The target here is a TraR/DksA family transcriptional regulator from Hydrogenimonas, and the sequence used may be a single domain of it. Proteins of this family are known for acting on RNA polymerase. Throughout this text, structures and binding effects alike are inferred by computation, not observed in an experiment.

Target sequence: MAEMDLEYYKKRLLEEKERILKSMEAISDEMAVISAEDEIDDIEDMAELKIDNDRDKEVLRILVQQLKDVNDALRKIETGQYGIDEKTGEPIPEERLRANPAARSAVA

The binder is a minibinder of 74 residues, essentially two long helices joined by a loop.

Starting design: SLEALAAKIKNAIKAQMITIRRLIQEVKEEAEEGGLDELDEALDELEETLDEDEKEMDELVDEFAEAMEEELSQ

Backbone model:
């Protein structure tokens, strides 16, 4: 069979999903440690806490978007739509899917 | 479980916001006692960002819940 092996990409997507979920848990644990902080006695410490908070939020936002992309790709496998540029309807090159199984478009 | 992870993330986000607000308030009270105008001004600037932060956190929780709902509905 010369066509795309969907089970290969499904397996990769499930593995990526597991890594994303583990990363989300790790960020959640870091946020909980920060939330227990009792030693703040000046504005410089407050600024550092705010910066750490902002960084954790941005990482979590990225992870949530990655999870959406993976779930959508898994859904596309279920519905027979995997590997199709969602805007143009053209096939996504397999080289692109090998690099990023959750890719939504044929171009970067 | 996915429900436990979702709850953990939502709780951690909310706890972080509550802690930041509490600590800002505590330092503002000390600055007011000490008459430290520069510290009070810096704390006001941080406090002004809190409403935007809360809105962003609400949106993030909603986005996470949406992503997990796709998983839970299967």
């Amino acid at each position: 069979m010369a066509e795309m092996d969907l089970e290969y990409y499904k397996k990769r997507l499930l593995e990526e999903k597991e890594r994303i979920l583990k990363s989300m848990e790790a960020i959640s644990d870091e946020m909980a440690v920060i939330s227990a902080e009792d030693e703040i006695d000046d504005i410089e410490d407050m600024a550092e806490l705010k910066i750490d908070n902002d960084r954790d939020k941005e990482v979590l936002r990225i992870l949530v978007q990655q999870l959406k992309d993976v779930n959508d790709a898994l859904r596309k496998i279920e519905t027979g739509q995997y590997g199709i540029d969602e805007k143009t309807g053209e096939p996504i090159p397999e080289e692109r899917l090998r690099a990023n199984p959750a890719a939504r478009s044929a171009v970067a | 479980s996915l429900e436990a992870l979702a709850a953990k993330i939502k709780n951690a986000i909310k706890a972080q916001m509550i802690t930041i607000r509490r600590l800002i308030q505590e330092v503002k009270e000390e600055a007011e006692e000490g008459g430290l105008d520069e510290l009070d001004e810096a704390l006001d600037e941080l406090e002004e960002t809190l409403d935007e932060d809360e809105k962003e956190m609400d949106e993030l929780v909603d986005e996470f819940a949406e992503a997990m709902e796709e998983e839970l509905s299967q």

In the starting model, the binder's first helix lies along a stretch of the target that is partly greasy and partly acidic. Binder Leu2, Leu5 and Ile9 rest near target Leu21 and Met24, while binder Lys8 forms salt bridges with target Glu25 and Asp29. Further along, binder Ile13 and Gln16 meet target Met31, and Leu23 reaches target Ile40 and Met46. The second helix is rich in acid. Its Asp53 and Glu56 pair with target lysines Lys50 and Lys57, its Leu60 sits against target Leu60 and Val64, and Phe64 and Ala67 touch target Met24 and Leu67. Each trial below changes one or two binder residues and is compared with the baseline, the best design so far.

Q: Ile9 sits on the first helix, against target Met24. What does I9N do there?

A: Predicted affinity falls, and the baseline stays as it is. Isoleucine offers Met24 a greasy surface, whereas the model finds no reliable placement for Asn9. A likely reason is that asparagine's polar side chain is a poor partner for methionine.

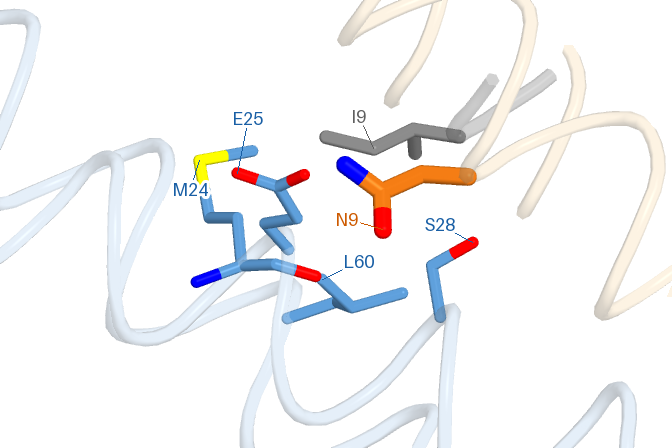
Close-up of I9N, with the old side chain in gray, the new one in orange and target residues Met24, Glu25, Ser28 and Leu60 in blue. Here and below, any dashes link polar atoms that lie close in one sampled model; some don't hold up in repeat predictions, and the text doesn't count them.

Q: What if both helices trade a charge for something else, in the double edit K8Y/E56V?

A: The pair is predicted to be tolerated, level with the baseline, which is kept. Lys8 gives up its salt bridges with target Glu25 and Asp29; Tyr8 still touches target Ser28 and hydrogen-bonds to Asp29. Val56 lies against target Lys57, where Glu56 had a salt bridge. Tyrosine's polar hydroxyl may make up for part of the lost charge pairing, but the trial cannot separate the two edits.

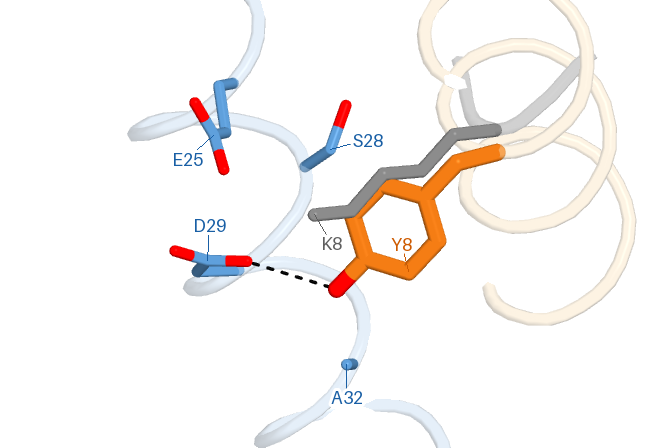
Close-up of K8Y beside target residues Glu25, Ser28, Asp29 and Ala32.

Q: Leu43 touches target Ile43, and Phe64 touches target Met24. How does L43F/F64H fare?

A: It comes out behind in the prediction, so neither edit is carried forward. Both new side chains lack a dependable pose, and the original contacts can no longer be relied on. Histidine is more polar than phenylalanine, which may suit Met24 less well, yet the loss belongs to the pair and not to either edit alone.

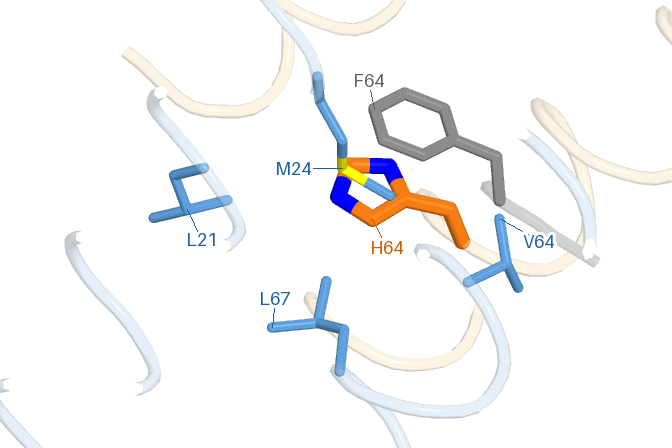
Close-up of F64H, with target residues Leu21, Met24, Val64 and Leu67.

Q: Met57, on the second helix, lies along target Lys57. Does the branched side chain of M57I change the picture?

A: Hardly: the score puts it level with the baseline, which stands. Ile57 keeps the contact with Lys57. Around it, binder Ile13 and Ile20 pick up contacts with target Lys57 and Lys50, while Leu2 loses Leu21 and Gln16 loses Ile34 and Asn53. Both side chains are greasy and similar in size, which probably explains the small effect.

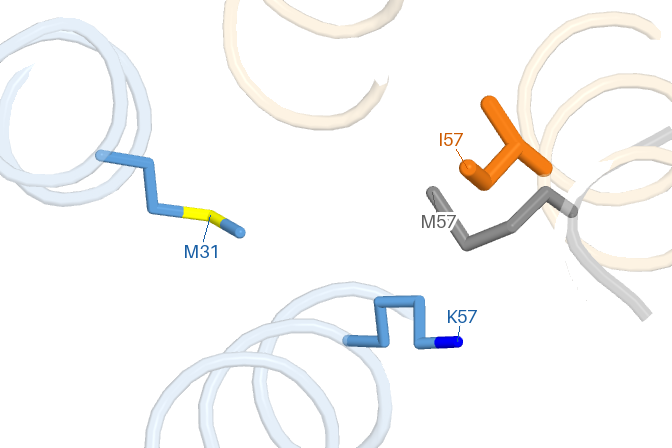
Close-up of M57I, with target residues Met31 and Lys57.

Q: Near the far end of the second helix, Glu63 has little contact and Ala67 sits against target Leu67. What comes of E63Y/A67V?

A: Predicted affinity is essentially unchanged, and the baseline remains. Tyr63 rests on target Val64 and Lys68 and hydrogen-bonds to Gln65. Val67 spreads over Leu67 and Lys68, but the backbone hydrogen bond from position 67 to target Asn71 disappears. The added contacts do not show up as a gain, and the model does not say why.

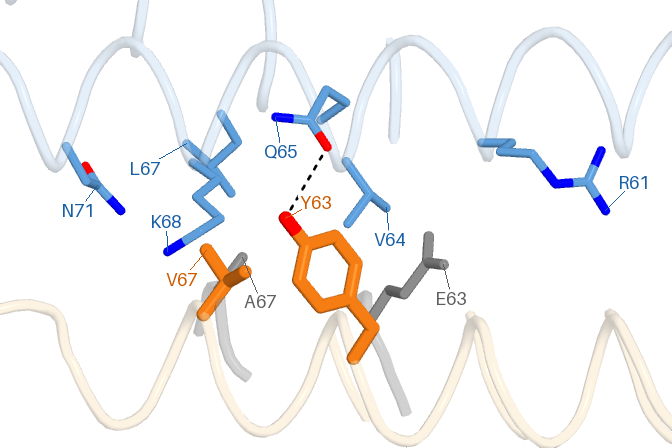
Close-up of E63Y/A67V, with target residues Arg61, Val64, Gln65, Leu67, Lys68 and Asn71.

Q: Glu71 forms a salt bridge with target Lys17. Can an aromatic ring take its place, as in E71Y?

A: It can, by the score: the edit is tolerated, neither ahead nor behind, and the baseline is kept. Tyr71 lies against Lys17 instead of pairing with its charge. A ring can still make favorable contact with a lysine side chain, which may offset the missing salt bridge.

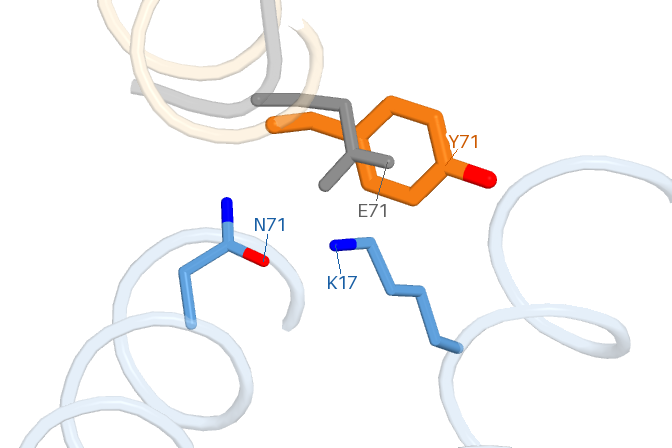
Close-up of E71Y, with target residues Lys17 and Asn71.

Q: Asp53 pairs with target Lys50 and Lys57 but also sits close to the like charge of Asp54. What happens with a longer acid there, in D53E/A67V?

A: The prediction shows no real difference, so the baseline holds. Glu53 keeps the salt bridge with Lys50, loses the one with Lys57, and remains near Asp54. Val67 touches Leu67, Lys68 and Asn71. Since glutamate carries the same charge as aspartate, the unfavorable closeness to Asp54 is probably not relieved.

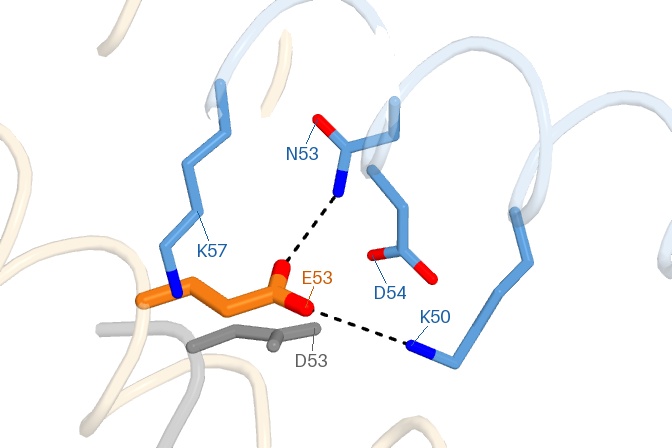
Close-up of D53E, with target residues Lys50, Asn53, Asp54 and Lys57.

Q: Arg22 and Gln74 both have only marginal contact with the target. What does R22L/Q74W bring?

A: Predicted affinity neither rises nor falls appreciably, and the baseline is unchanged. Arg22 starts near target Glu37 and Asp38, and Gln74 near Arg75; neither Leu22 nor Trp74 settles into a lasting contact. With so little at stake at either position, a flat result is unsurprising.

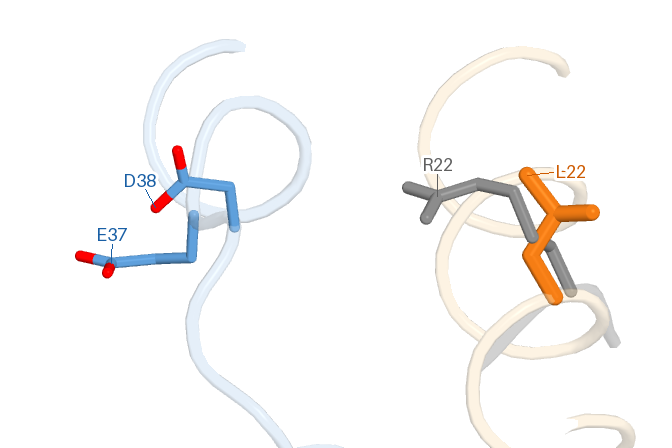
Close-up of R22L, with target residues Glu37 and Asp38.

Q: How does the second helix take M57L/A67G, one greasy swap plus the loss of a methyl group?

A: The pair is inferior by the score, and the baseline stays. Neither Leu57 nor Gly67 has a trustworthy placement, leaving the contacts with target Lys57 and Leu67 in doubt. Glycine has no side chain to offer Leu67 and tends to loosen helices, a plausible cause, though the trial does not isolate it from M57L.

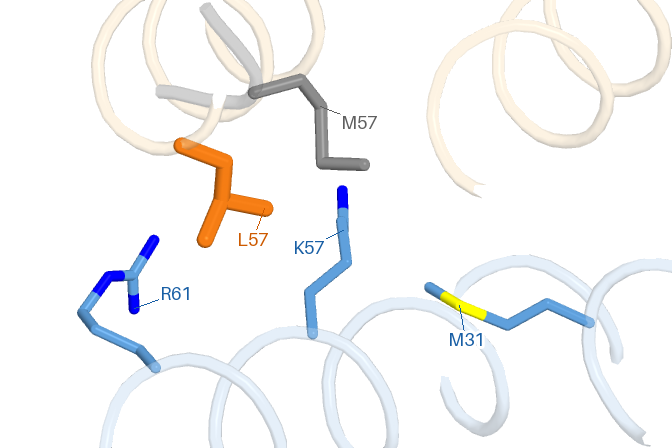
Close-up of M57L, with target residues Met31, Lys57 and Arg61.

Q: Lys8 and Glu56 both hold salt bridges. What if both lose their charge, in K8L/E56Q?

A: The combination is predicted to be damaging, and the baseline is retained. Leu8 and Gln56 both lack a reliable pose. Leucine can neither pair with the acids Glu25 and Asp29 nor hydrogen-bond to them through its side chain, which may be part of the problem. How much Gln56 contributes is unknown.

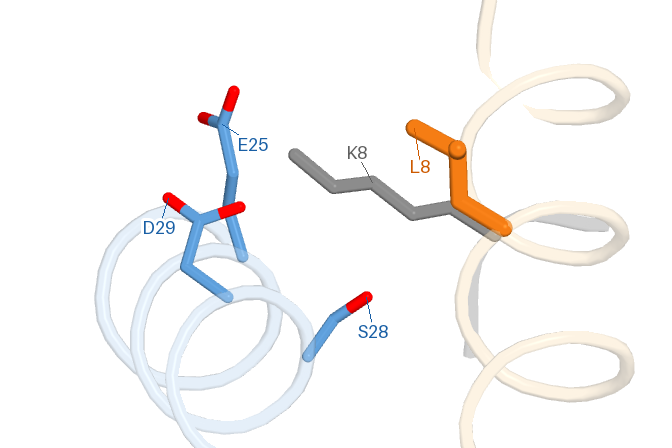
Close-up of K8L, with target residues Glu25, Ser28 and Asp29.

Q: On the first helix, Leu5 touches target Leu21 and Glu25, and Ile13 touches Met31. What follows from L5F/I13T?

A: The result is a draw in the prediction, and the baseline is not replaced. Phe5 shifts to target Met24, Glu25 and Ser28, while Thr13 has only slight contact with Met31 and Asn53. Binder Ile9 gains Ser28 and Met31, but Lys8 loses its salt bridge with Glu25. Gains and losses may simply cancel.

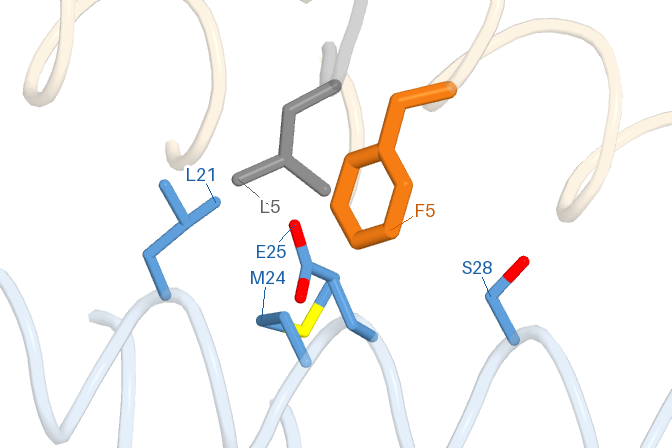
Close-up of L5F, with target residues Leu21, Met24, Glu25 and Ser28.

Q: Glu56 pairs with target Lys57, and binder Leu60 sits against target Leu60, Arg61 and Val64. How does E56L/L60V compare?

A: It ranks on a par with the baseline, which is kept. Leu56 makes no lasting contact, so the salt bridge is gone, while Val60 holds on to all three of its neighbors. Valine is smaller but still greasy, which fits the preserved contacts.

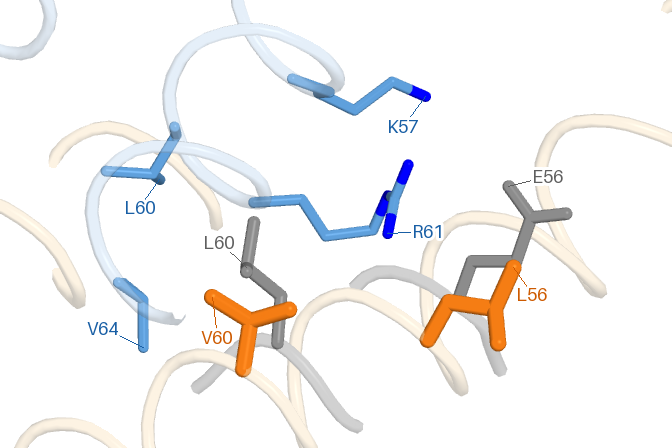
Close-up of E56L/L60V, with target residues Lys57, Leu60, Arg61 and Val64.

Q: Back at position 9, what does I9L do, with the same atoms branched differently?

A: Predicted affinity is much higher, and I9L becomes part of the new baseline. Leu9 keeps target Met24 and adds Ser28. Elsewhere, binder Met68 gains Lys17, while Leu2 loses Leu21 and Lys8 loses its salt bridge with Glu25. Leucine's shape may simply fit this greasy spot better, but the modest change in contacts does not account for so large a gain.

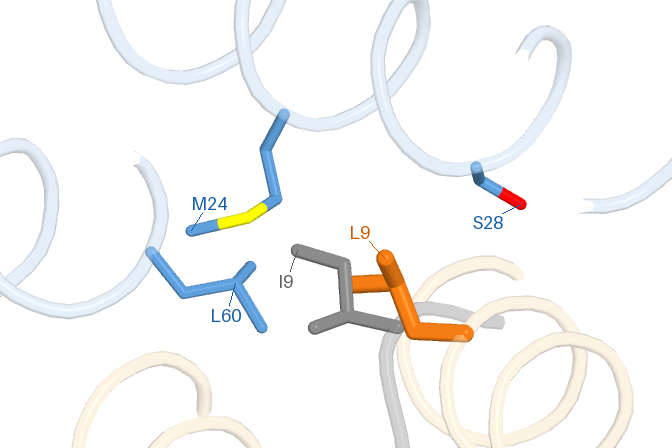
Close-up of I9L, with target residues Met24, Ser28 and Leu60.

Q: With Leu9 in the baseline, what does a larger greasy side chain do, in L9F?

A: It comes out behind in the prediction, so Leu9 stays. Phe9 actually touches more of the target: Met24, Ile27, Ser28, Met31 and Leu60. Nearby, Lys8 loses its contact with Ser28. The ring may be too bulky for this place, but the contacts alone do not show why it loses.

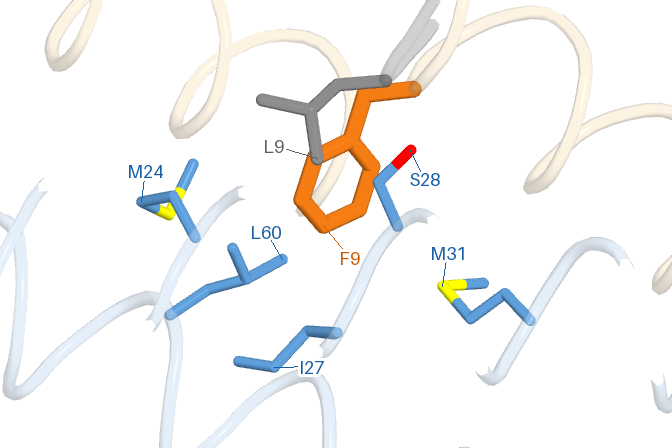
Close-up of L9F, with target residues Met24, Ile27, Ser28, Met31 and Leu60.

Q: What if Asp53 loses its charge while Ala67 grows, in D53N/A67I?

A: The double edit is superior by the score, a plain gain, and both changes join Leu9 in the baseline. Asn53 gives up the salt bridges with target Lys50 and Lys57 but hydrogen-bonds to target Asn53, Asp54 and Lys57. Ile67 covers Leu67, Lys68 and Asn71, without the earlier backbone hydrogen bond to Asn71. Removing a negative charge beside Asp54 probably helps, though the trial does not divide the credit.

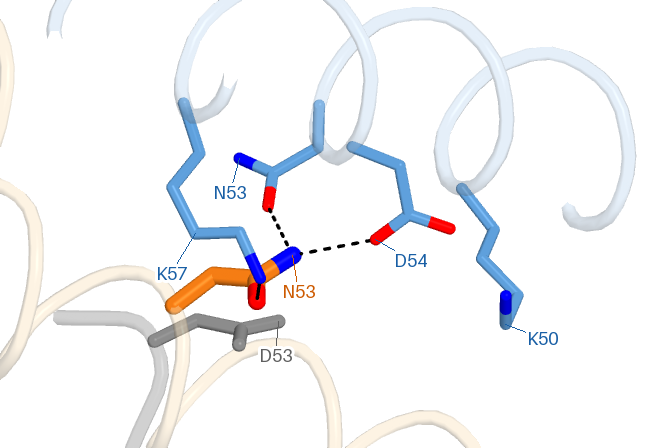
Close-up of D53N, with target residues Lys50, Asn53, Asp54 and Lys57.

Q: Asn53 now holds several hydrogen bonds from within a helix. What does N53P do?

A: Predicted affinity drops sharply, and Asn53 is kept. Pro53 has only faint contact with target Lys50, Asn53, Asp54 and Lys57, and binder Thr49 and Leu50 lose their contacts with Lys50 and Asn53. Proline cannot make asparagine's side-chain hydrogen bonds and commonly disrupts helices, so either effect could contribute.

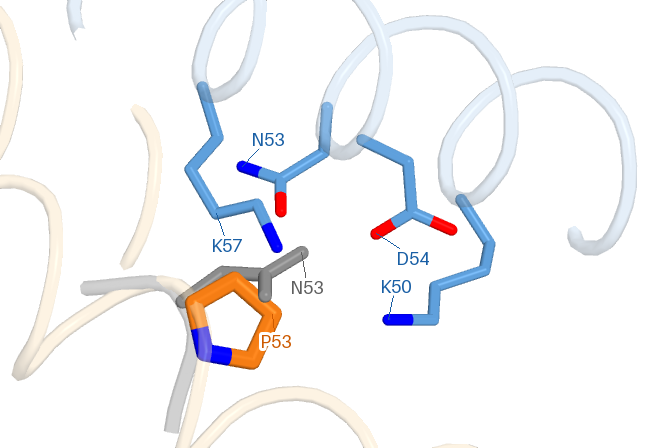
Close-up of N53P, with target residues Lys50, Asn53, Asp54 and Lys57.

Q: Glu29 has no lasting contact, and Leu43 touches target Ile43. How does E29T/L43F do?

A: The score barely separates it from the baseline, which stands. Thr29 remains without a steady contact, and Phe43 moves from Ile43 to target Met46. One greasy neighbor replaces another, which may be why little changes. Farther away, Glu70 loses its salt bridge with Arg75.

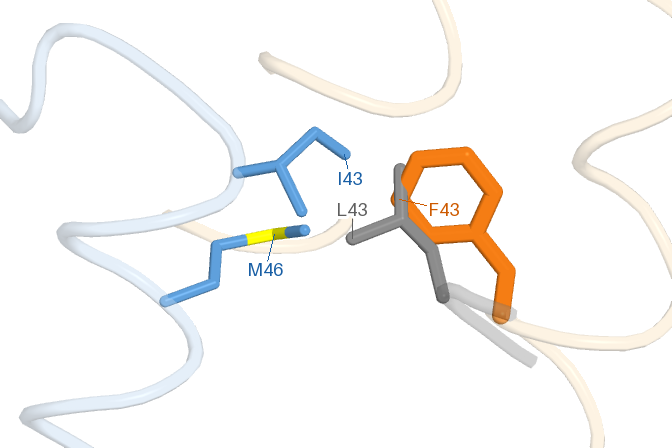
Close-up of L43F, with target residues Ile43 and Met46.

Q: In the current baseline, Met57 touches target Met31, Lys57 and Leu60, and Glu63 has a salt bridge with Lys68. What do two large aromatics do, in M57W/E63W?

A: Predicted affinity is lower, and neither edit is adopted. Trp57 keeps its neighbors, adds Asn53 and Asp56, and hydrogen-bonds to Asn53. Trp63 touches Val64 and Gln65 but gives up the salt bridge with Lys68. That lost charge pairing may matter, as may the sheer bulk, and the trial cannot tell which edit does the harm.

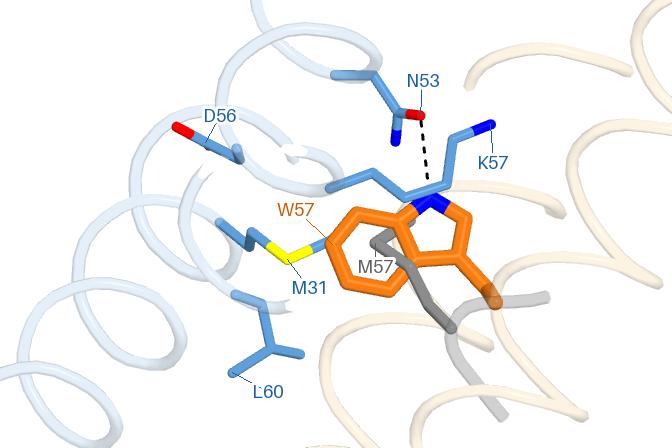
Close-up of M57W, with target residues Met31, Asn53, Asp56, Lys57 and Leu60.

The best design overall is therefore the starting design with I9L, D53N and A67I, and its predicted affinity is far higher than the start's.

Final design: SLEALAAKLKNAIKAQMITIRRLIQEVKEEAEEGGLDELDEALDELEETLDENEKEMDELVDEFAEIMEEELSQ

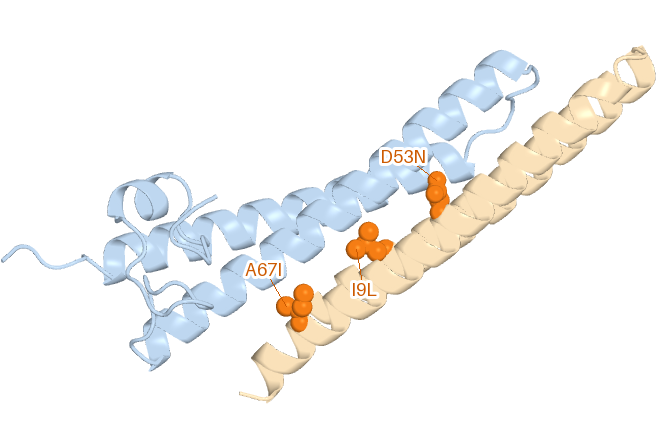
The whole final complex, with the target in pale blue, the binder in pale orange and the side chains that differ from the start as orange spheres.

What does this target want from a binder? The predictions favor a greasy side chain of the right shape at binder position 9, facing target Met24 and Ser28. Leucine does best there, isoleucine is well behind it, and both polar asparagine and bulky phenylalanine lose ground. More contact is not automatically better.

At position 53, among target Lys50, Asn53, Asp54 and Lys57, they favor a polar, uncharged asparagine that can hydrogen-bond, though its gain arrives together with A67I. A longer acid brings nothing in its pair, and proline is the clearest thing to avoid.

At position 67, near target Leu67, Lys68 and Asn71, isoleucine belongs to the winning pair, valine is neutral in two pairs, and glycine appears in a losing one. A medium-sized greasy side chain is a reasonable choice, but no trial tests it alone.

Position 8 faces the acids Glu25 and Asp29. Lysine suits them, tyrosine passes in a pair, and leucine sits in a losing pair, so a group that can pair or hydrogen-bond seems the safer option.

Other positions look more forgiving. Tyrosine can stand in for Glu71, and isoleucine for Met57, with little predicted cost. Phe43 gives mixed results in two different pairs, so it remains an open question. Large aromatics at 57 and 63 together are best avoided, as is histidine at 64 combined with Phe43, although in neither case is the culprit known.